The target is a putative quinol monooxygenase from Streptomyces hygroscopicus.

Target sequence: MSHTYLQIIVDYQIESGAEQTVLEALAHLAADSRQEPGNLSYEFFRDVEDPLHVVVLERYTDDEAFAAHRASPHFATIATEQIIPHLTERVVRTFSSR

Starting minibinder sequence: DDFSSSSPSDIEVTFTLDKDGKLTVKVKNKKGETKTVPATLDPEEKSVTFTNPFYGIREKIVNEDFGKPMKVGDTYKAYLGAV

Co-folded model of the target and the binder:
Amino acid sequence: MSHTYLQIIVDYQIESGAEQTVLEALAHLAADSRQEPGNLSYEFFRDVEDPLHVVVLERYTDDEAFAAHRASPHFATIATEQIIPHLTERVVRTFSSR
Amino acid sequence: DDFSSSSPSDIEVTFTLDKDGKLTVKVKNKKGETKTVPATLDPEEKSVTFTNPFYGIREKIVNEDFGKPMKVGDTYKAYLGAV
Repeated sequence: MSHTYLQIIVDYQIESGAEQTVLEALAHLAADSRQEPGNLSYEFFRDVEDPLHVVVLERYTDDEAFAAHRASPHFATIATEQIIPHLTERVVRTFSSR
Repeated sequence: DDFSSSSPSDIEVTFTLDKDGKLTVKVKNKKGETKTVPATLDPEEKSVTFTNPFYGIREKIVNEDFGKPMKVGDTYKAYLGAV
């Protein structure tokens, strides 16, 4: 059996003092992202050894599904307005299952 | 007339190695504006790092393509729209 999906791994460093703002926004973004037809999963985790570090694991059926996520109203409003302005660094890793 | 609002927040980036051996990244924002900034390639980590000229944050993109040899004039696309 053969299947293909796109795995995205995002690491962020949050600006000190913005942790609660970012985590609350991320919870809303995750909930909306999970409703996308092409989203297979959306999980986020706070590093217990560095509370300013968050890891996000996202899976999409293909590149088109990920493009739809990036174009969504919830990405535009939540990620751009409530998360990214509070970050000092962002690392994006993209992997295909094939 | 012209609409400058409600564009997707996705930013597509294009990496280019120039004839002087310098890696640059062209970043296009949601308004269609472009800026070109220096980038650093780490082939062992398979990563490219640069300062986002619109947000001012440090960006790193990791992809298998960055572990491959580059030639003058080579370009690669990547996407910054993930959080």

All structures and changes in binding described here are computed predictions, not laboratory measurements.

Round 1. What does E59H+A82S do? The binder's Glu59 forms a salt bridge with target Arg90, while its loop residue Ala82 rests against target Phe66 and hydrogen-bonds to Arg90 through its backbone.

Prediction: The pair is predicted to destabilize the complex greatly, leaving no reliable binding pose, so the starting design stays. Losing the negative charge beside Arg90 is a plausible cause, though a polar serine next to Phe66 may contribute.

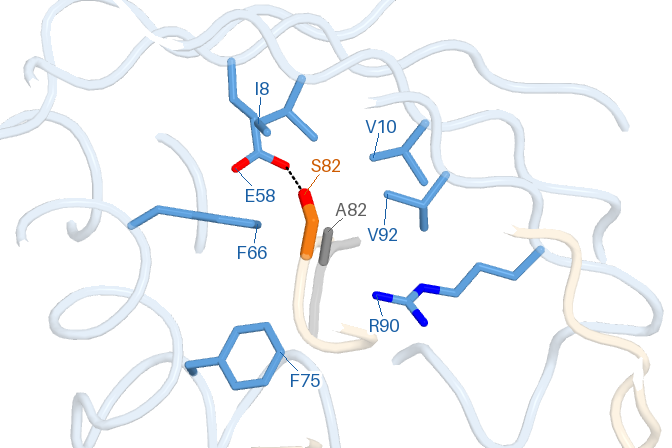
A82S, with the old side chain in gray, the new one in orange, and target residues including Phe66, Phe75 and Arg90 in blue. Throughout, dashed lines are the polar contacts of just the one model drawn; the text goes by what most predictions agree on, which may be fewer bonds.

Round 2. How does R58Q+K60F fare? Binder Arg58 and Lys60 lie in a strand that pairs with the target's backbone at Thr88, Arg90 and Val92. Arg58 also forms a salt bridge with target Glu89, and Lys60 lies against target Val91.

Prediction: These replacements are predicted to diminish binding and are dropped. The strands still pair and Phe60 touches Glu89 and Val91, but the salt bridge goes, as does binder Val83's packing against target Tyr12 and Phe75. Removing two positive charges near Glu89 may be the cost.

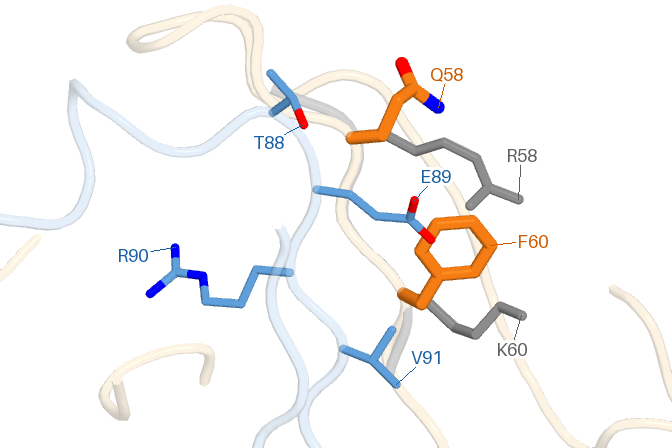
R58Q+K60F beside target Thr88, Glu89, Arg90 and Val91.

Round 3. What follows from E59Y+V62R+A82M? Binder Glu59 and Ala82 both bond to target Arg90, and Ala82 touches target Phe66. Binder Val62 pairs with the backbone of target Val92 and Thr94 and leans on Arg93.

Prediction: Binding is predicted to diminish sharply, and the set is discarded. No pose can be assigned with confidence. The lost acid, a positive charge facing Arg93 and crowding by methionine could each be responsible.

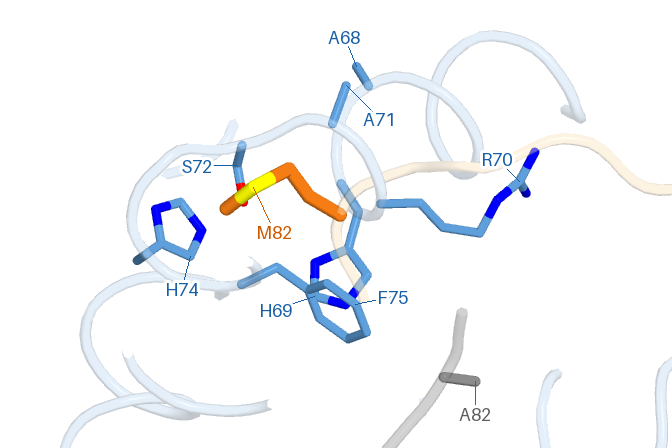
A82M laid onto the earlier design's pose, near target His69, Arg70 and Phe75.

Round 4. What is the effect of R58H+V62Y? Within the binder's pairing strand, Arg58 makes the salt bridge to target Glu89 and Val62 sits against target Arg93.

Prediction: The combination is predicted to destabilize the complex and is not kept. His58 touches Glu89 without a salt bridge, while Tyr62 reaches target Val91 but loses the backbone bond to Thr94. The bulky ring may loosen that end of the pairing.

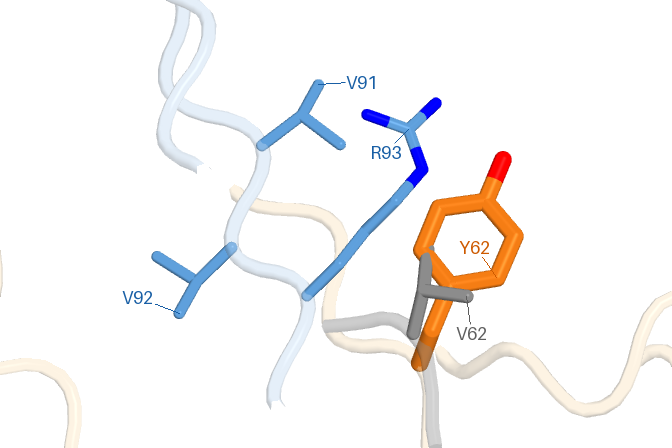
V62Y with target Val91, Val92 and Arg93.

Round 5. What happens with E44K+N63D? Binder Glu44 is in a loop with no lasting target contact, and binder Asn63, in the pairing strand, only grazes target Thr94.

Prediction: This pair is predicted to boost binding, giving the best design so far. Lys44 has no lasting contact either, and Asp63 still just grazes Thr94, so the contacts do not explain the gain.

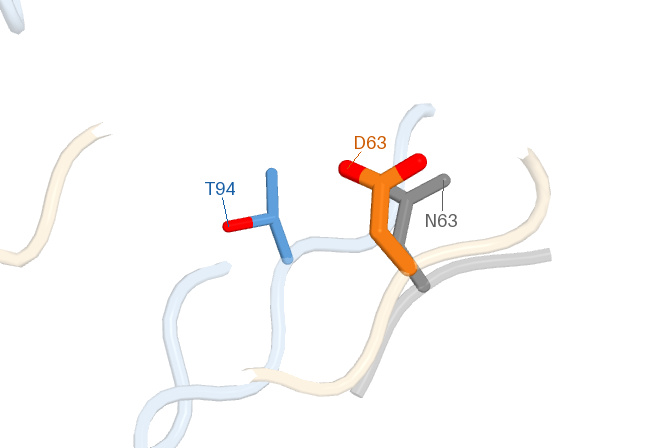
N63D next to target Thr94.

Round 6. How does the complex respond to S4A+I57R+E59R? Binder Ser4 has no regular partner on the target. In the pairing strand, Ile57 rests on target Leu87 and Thr88, and Glu59 forms its salt bridge with target Arg90.

Prediction: The replacements are predicted to destabilize it severely, with no dependable pose, and are dropped. Two new arginines near Arg90, one replacing its acidic partner, probably turn attraction into repulsion.

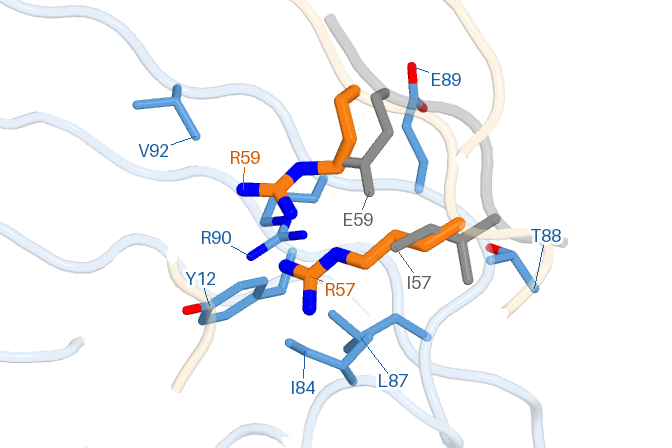
I57R+E59R laid onto the earlier design's pose, with target Leu87, Thr88 and Arg90 among the residues drawn.

Round 7. Where does D10S+T34I+V62T lead? The binder's loop residue Asp10 brushes target Arg90, and its strand residue Thr34 makes no lasting contact. Binder Val62 bonds to the backbone of target Val92 and touches Arg93.

Prediction: The trio is predicted to diminish binding greatly and is set aside. Without a trustworthy pose, the cause is uncertain. Threonine has valine's shape but is polar, which may suit position 62 poorly.

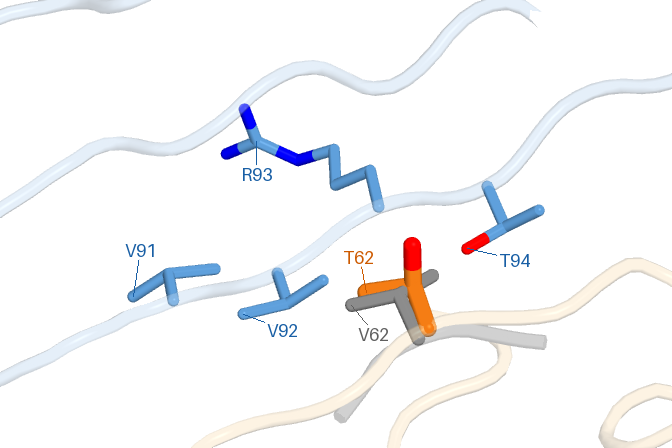
V62T alongside target Val91, Val92, Arg93 and Thr94.

Round 8. What comes of S4P+K30P? Both sites are in binder loops, where Ser4 has no stable target contact and Lys30 lightly touches target Ala76 and Thr80.

Prediction: Binding is predicted to stay about the same, and the pair is not adopted. Neither proline holds on to the target. Binder Arg58 loses its salt bridge with target Glu89, suggesting that this bridge is dispensable.

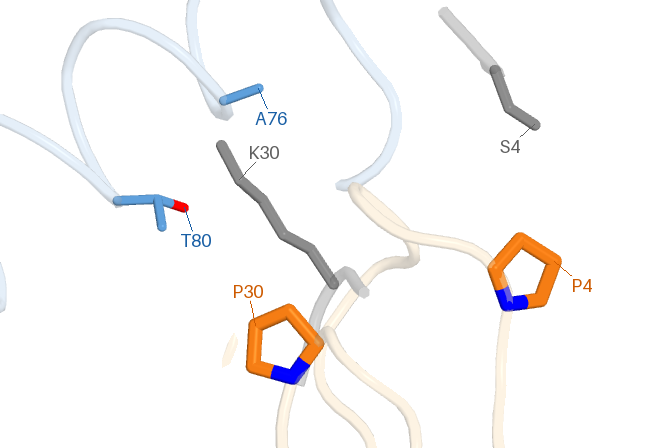
S4P+K30P, shown with target Ala76 and Thr80.

Round 9. What does S5A+E33D+V62I change? Binder Ser5, in a loop, and Glu33, in a strand, lack lasting contacts. Binder Val62 pairs with target Val92 and lies against Arg93.

Prediction: The set is predicted to destabilize the complex and is dropped. Ile62 keeps valine's contacts and adds target Val91, so the contacts offer no clear explanation. Even a little extra bulk may fit poorly here.

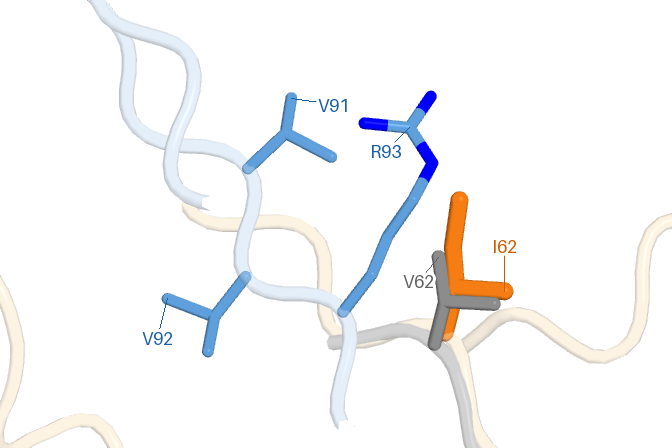
V62I with target Val91, Val92 and Arg93.

Round 10. How does F3S+K30P+V37R turn out? In the binder's loops, Phe3 rests on target Pro73 and Lys30 skims target Ala76 and Thr80. Its strand residue Val37 has no regular contact.

Prediction: Together they are predicted to stabilize the complex, and all three are carried forward. Ser3 only brushes target Asp63, and Pro30 and Arg37 make no lasting contact, but the binder shifts. Its Ser9 now hydrogen-bonds to the backbone of target Arg70, and its Asp10 forms a salt bridge with that arginine. Binder Gly81 takes over Leu80's bond to target Arg90, while packing against target Phe66 and Ala79 is lost. The new hold on Arg70 may explain the gain, though no single replacement can be credited.

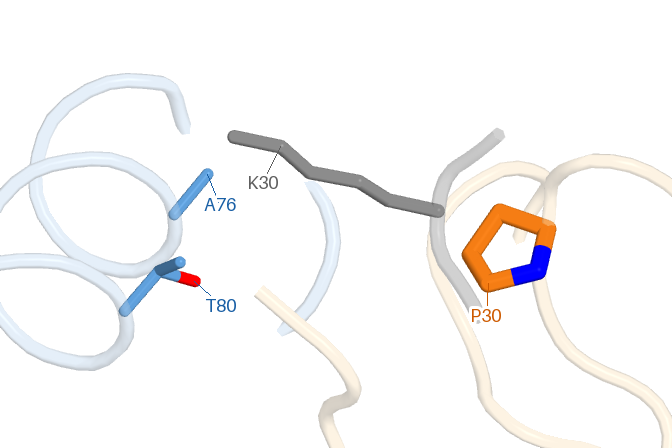
K30P, shown with target Ala76 and Thr80.

Round 11. What results from I57A+K60R+V62T? Binder Ile57 lightly touches target Ile84, Leu87, Thr88 and Arg90. Binder Lys60 and Val62 pair with the target strand and lie against its Val91 and Arg93, respectively.

Prediction: This variant is predicted to diminish binding steeply and is discarded. Ala57 makes only faint contacts, Arg60 keeps those of lysine, and Thr62 loses the backbone bond to target Thr94. Less nonpolar surface at both ends of the strand may weaken the pairing.

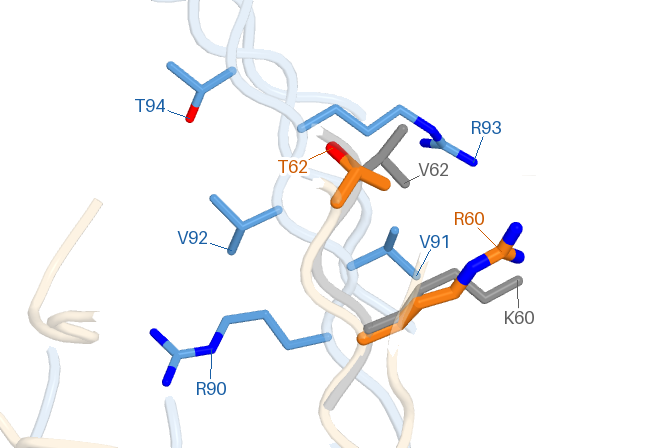
K60R+V62T along the target strand from Arg90 to Thr94.

Round 12. What does Y55P+K60E do? The binder's loop residue Tyr55 leans on target Ile84, and its Lys60 touches target Val91 while bonding to the backbone of Arg90 and Val92.

Prediction: The pair is predicted to destabilize the complex strongly and is not retained. Both new residues keep those contacts, but the pose moves and binder Gly81 loses its bond to Arg90. Glu60 may be repelled by target Glu89, or proline may distort the loop.

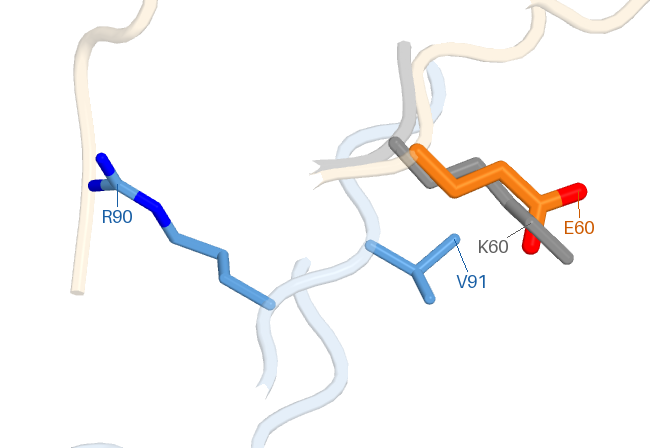
K60E beside target Arg90 and Val91.

Round 13. How does V13L+P43V+G67A affect binding? Binder Val13 lies in a strand and Pro43 and Gly67 in loops, none in lasting contact with the target.

Prediction: The three are predicted to boost binding and join the best design so far. They still make no lasting contact, but binder Leu80 now settles against target Arg90. An adjustment within the binder's fold could be responsible, though the contacts say little.

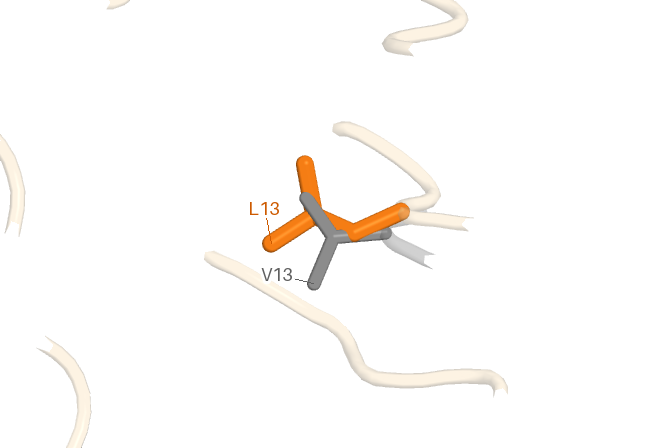
V13L, with no target residue near enough to be drawn.

Round 14. What follows from S9R+Y55D+R58K? Binder Ser9 bonds to the backbone of target Arg70, binder Tyr55 touches target Ile84, and binder Arg58 has a salt bridge with target Glu89.

Prediction: The complex is predicted to be about as stable as before, so the best design so far stands. Arg9 bonds to the backbone of target Ala71, Asp55 scarcely reaches Ile84, and Lys58 keeps the strand pairing without the salt bridge. New packing, including binder Ile57 against target Ile84 and Glu89, may offset the losses.

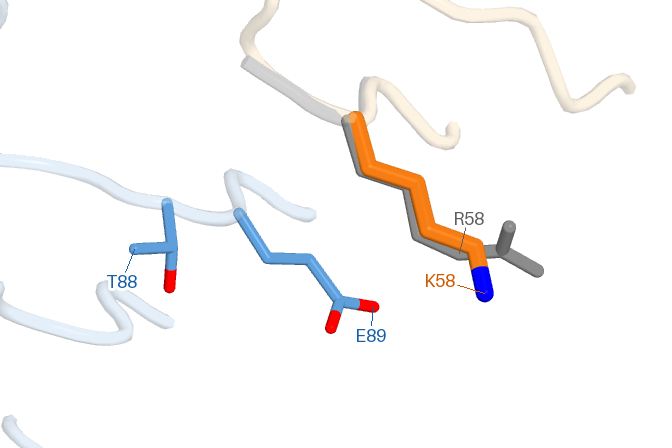
R58K next to target Thr88 and Glu89.

Round 15. What happens with I57P+V62T+A82F? Binder Ile57 touches target Leu87, and binder Ala82 now touches target Ile84. Binder Val62 pairs with target Val92 and Thr94 and rests on Arg93.

Prediction: Binding is predicted to diminish greatly, and the set is dropped. Yet contacts grow: Pro57 touches more of the target, Phe82 nestles among target Phe75, Ala76, Ala79, Thr80 and Ile84, and Thr62 still bonds to Thr94, though no longer backbone to backbone. Proline's poor fit in strands and a polar residue at 62 may outweigh the added packing.

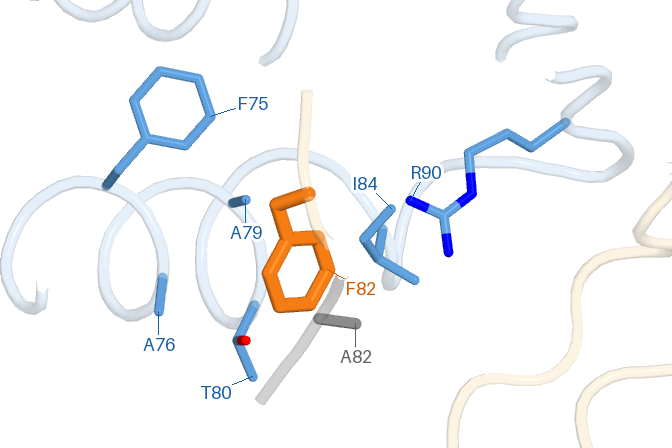
A82F, with the old binder laid onto the new pose, near target Phe75, Ala79, Thr80 and Ile84.

Round 16. How does E59L+D63R fare? In the binder's pairing strand, Glu59 forms the salt bridge with target Arg90 and Asp63 grazes target Thr94.

Prediction: These replacements are predicted to destabilize the complex severely, leaving no credible pose, and are discarded. Removing two acids and adding an arginine probably suits a target strand bearing Arg90 and Arg93 poorly.

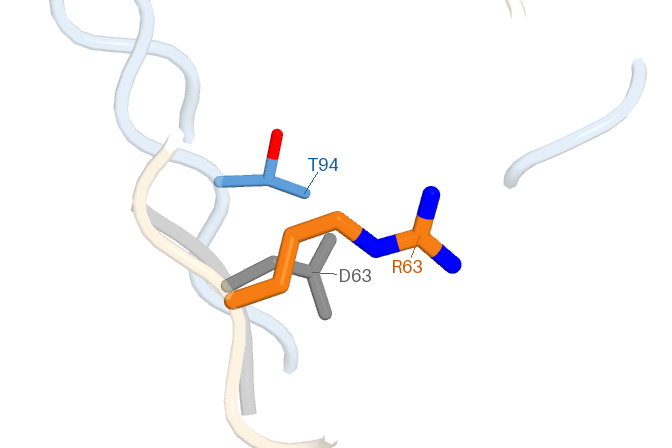
D63R laid onto the earlier design's pose, beside target Thr94.

Round 17. What is the effect of I57L+I61T+Y79P? All are binder strand positions: Ile57 rests on target Leu87, Ile61 brushes target Val92, and Tyr79 just reaches target Arg70.

Prediction: The trio is predicted to diminish binding and is not kept. Leu57 spreads over target Leu87 to Arg90, and Pro79 presses on Arg70. However, binder Asp10 loses its salt bridge with Arg70 and binder Gly81 its bond to Arg90, links that may matter more than extra packing.

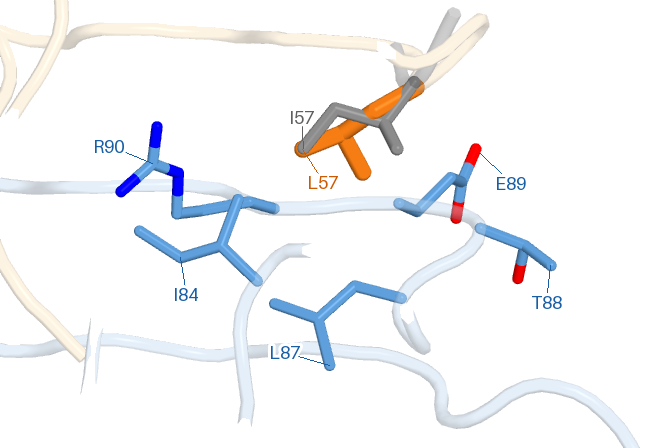
I57L with target Ile84 and Leu87 through Arg90.

Round 18. What comes of D10R+V62Y? Binder Asp10 forms a salt bridge with target Arg70, while binder Val62 pairs with target Val92 and Thr94 and touches Arg93.

Prediction: The pair is predicted to destabilize the complex greatly and is dropped. Arg10 hardly touches Arg70, and Tyr62 again gains target Val91 but loses the Thr94 bond. Replacing a salt bridge with like charges probably adds to any cost of the tyrosine.

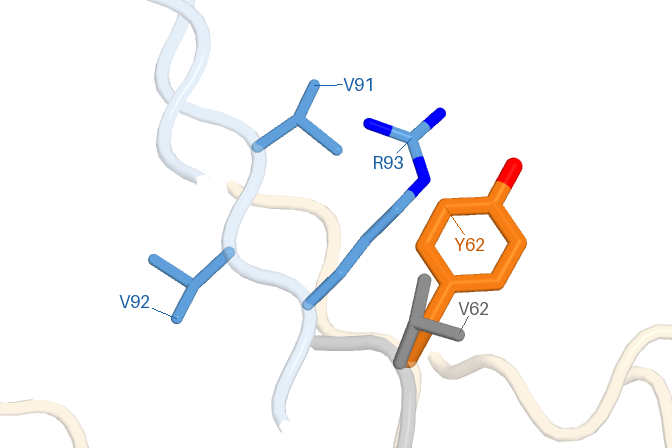
V62Y beside target Val91, Val92 and Arg93.

The best design overall comes from round 13. It carries F3S+V13L+K30P+V37R+P43V+E44K+N63D+G67A, which together are predicted to boost binding greatly over the start.

Final sequence: DDSSSSSPSDIELTFTLDKDGKLTVKVKNPKGETKTRPATLDVKEKSVTFTNPFYGIREKIVDEDFAKPMKVGDTYKAYLGAV

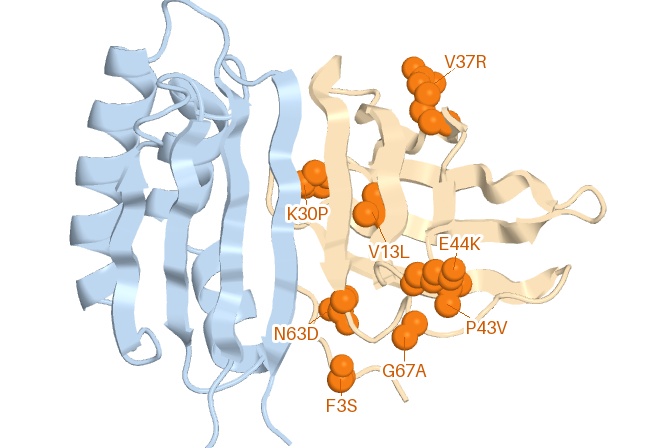
The whole final complex, with the target in pale blue, the binder in pale orange, and side chains that differ from the start as orange spheres.

Against this target, the predictions favor a binder strand whose positions 58, 60 and 62 pair with the backbone of target Thr88 to Thr94. Side-chain preferences are inferences, since replacements always came in groups. The clearest are an acid at binder position 59, facing target Arg90, and a compact, nonpolar valine at 62, against target Arg93: every variant that changed either is predicted to diminish binding. The same holds for binder Lys60, against target Val91. Position 58 appears to accept arginine or lysine, and its salt bridge seems optional.

Around that strand, the predictions favor an acid at binder position 10 for target Arg70, a backbone bond from binder Gly81 to target Arg90, and modest nonpolar packing by binder Tyr55, Ile57 and Ala82 on target Ile84 and Leu87. They disfavor positive charges facing the target's arginines, prolines in the contacting strands, and larger or polar residues at 62, even when these add contacts. The predicted gains came from replacements at the edge of the interface or away from it, with the central residues of the pairing strand left intact.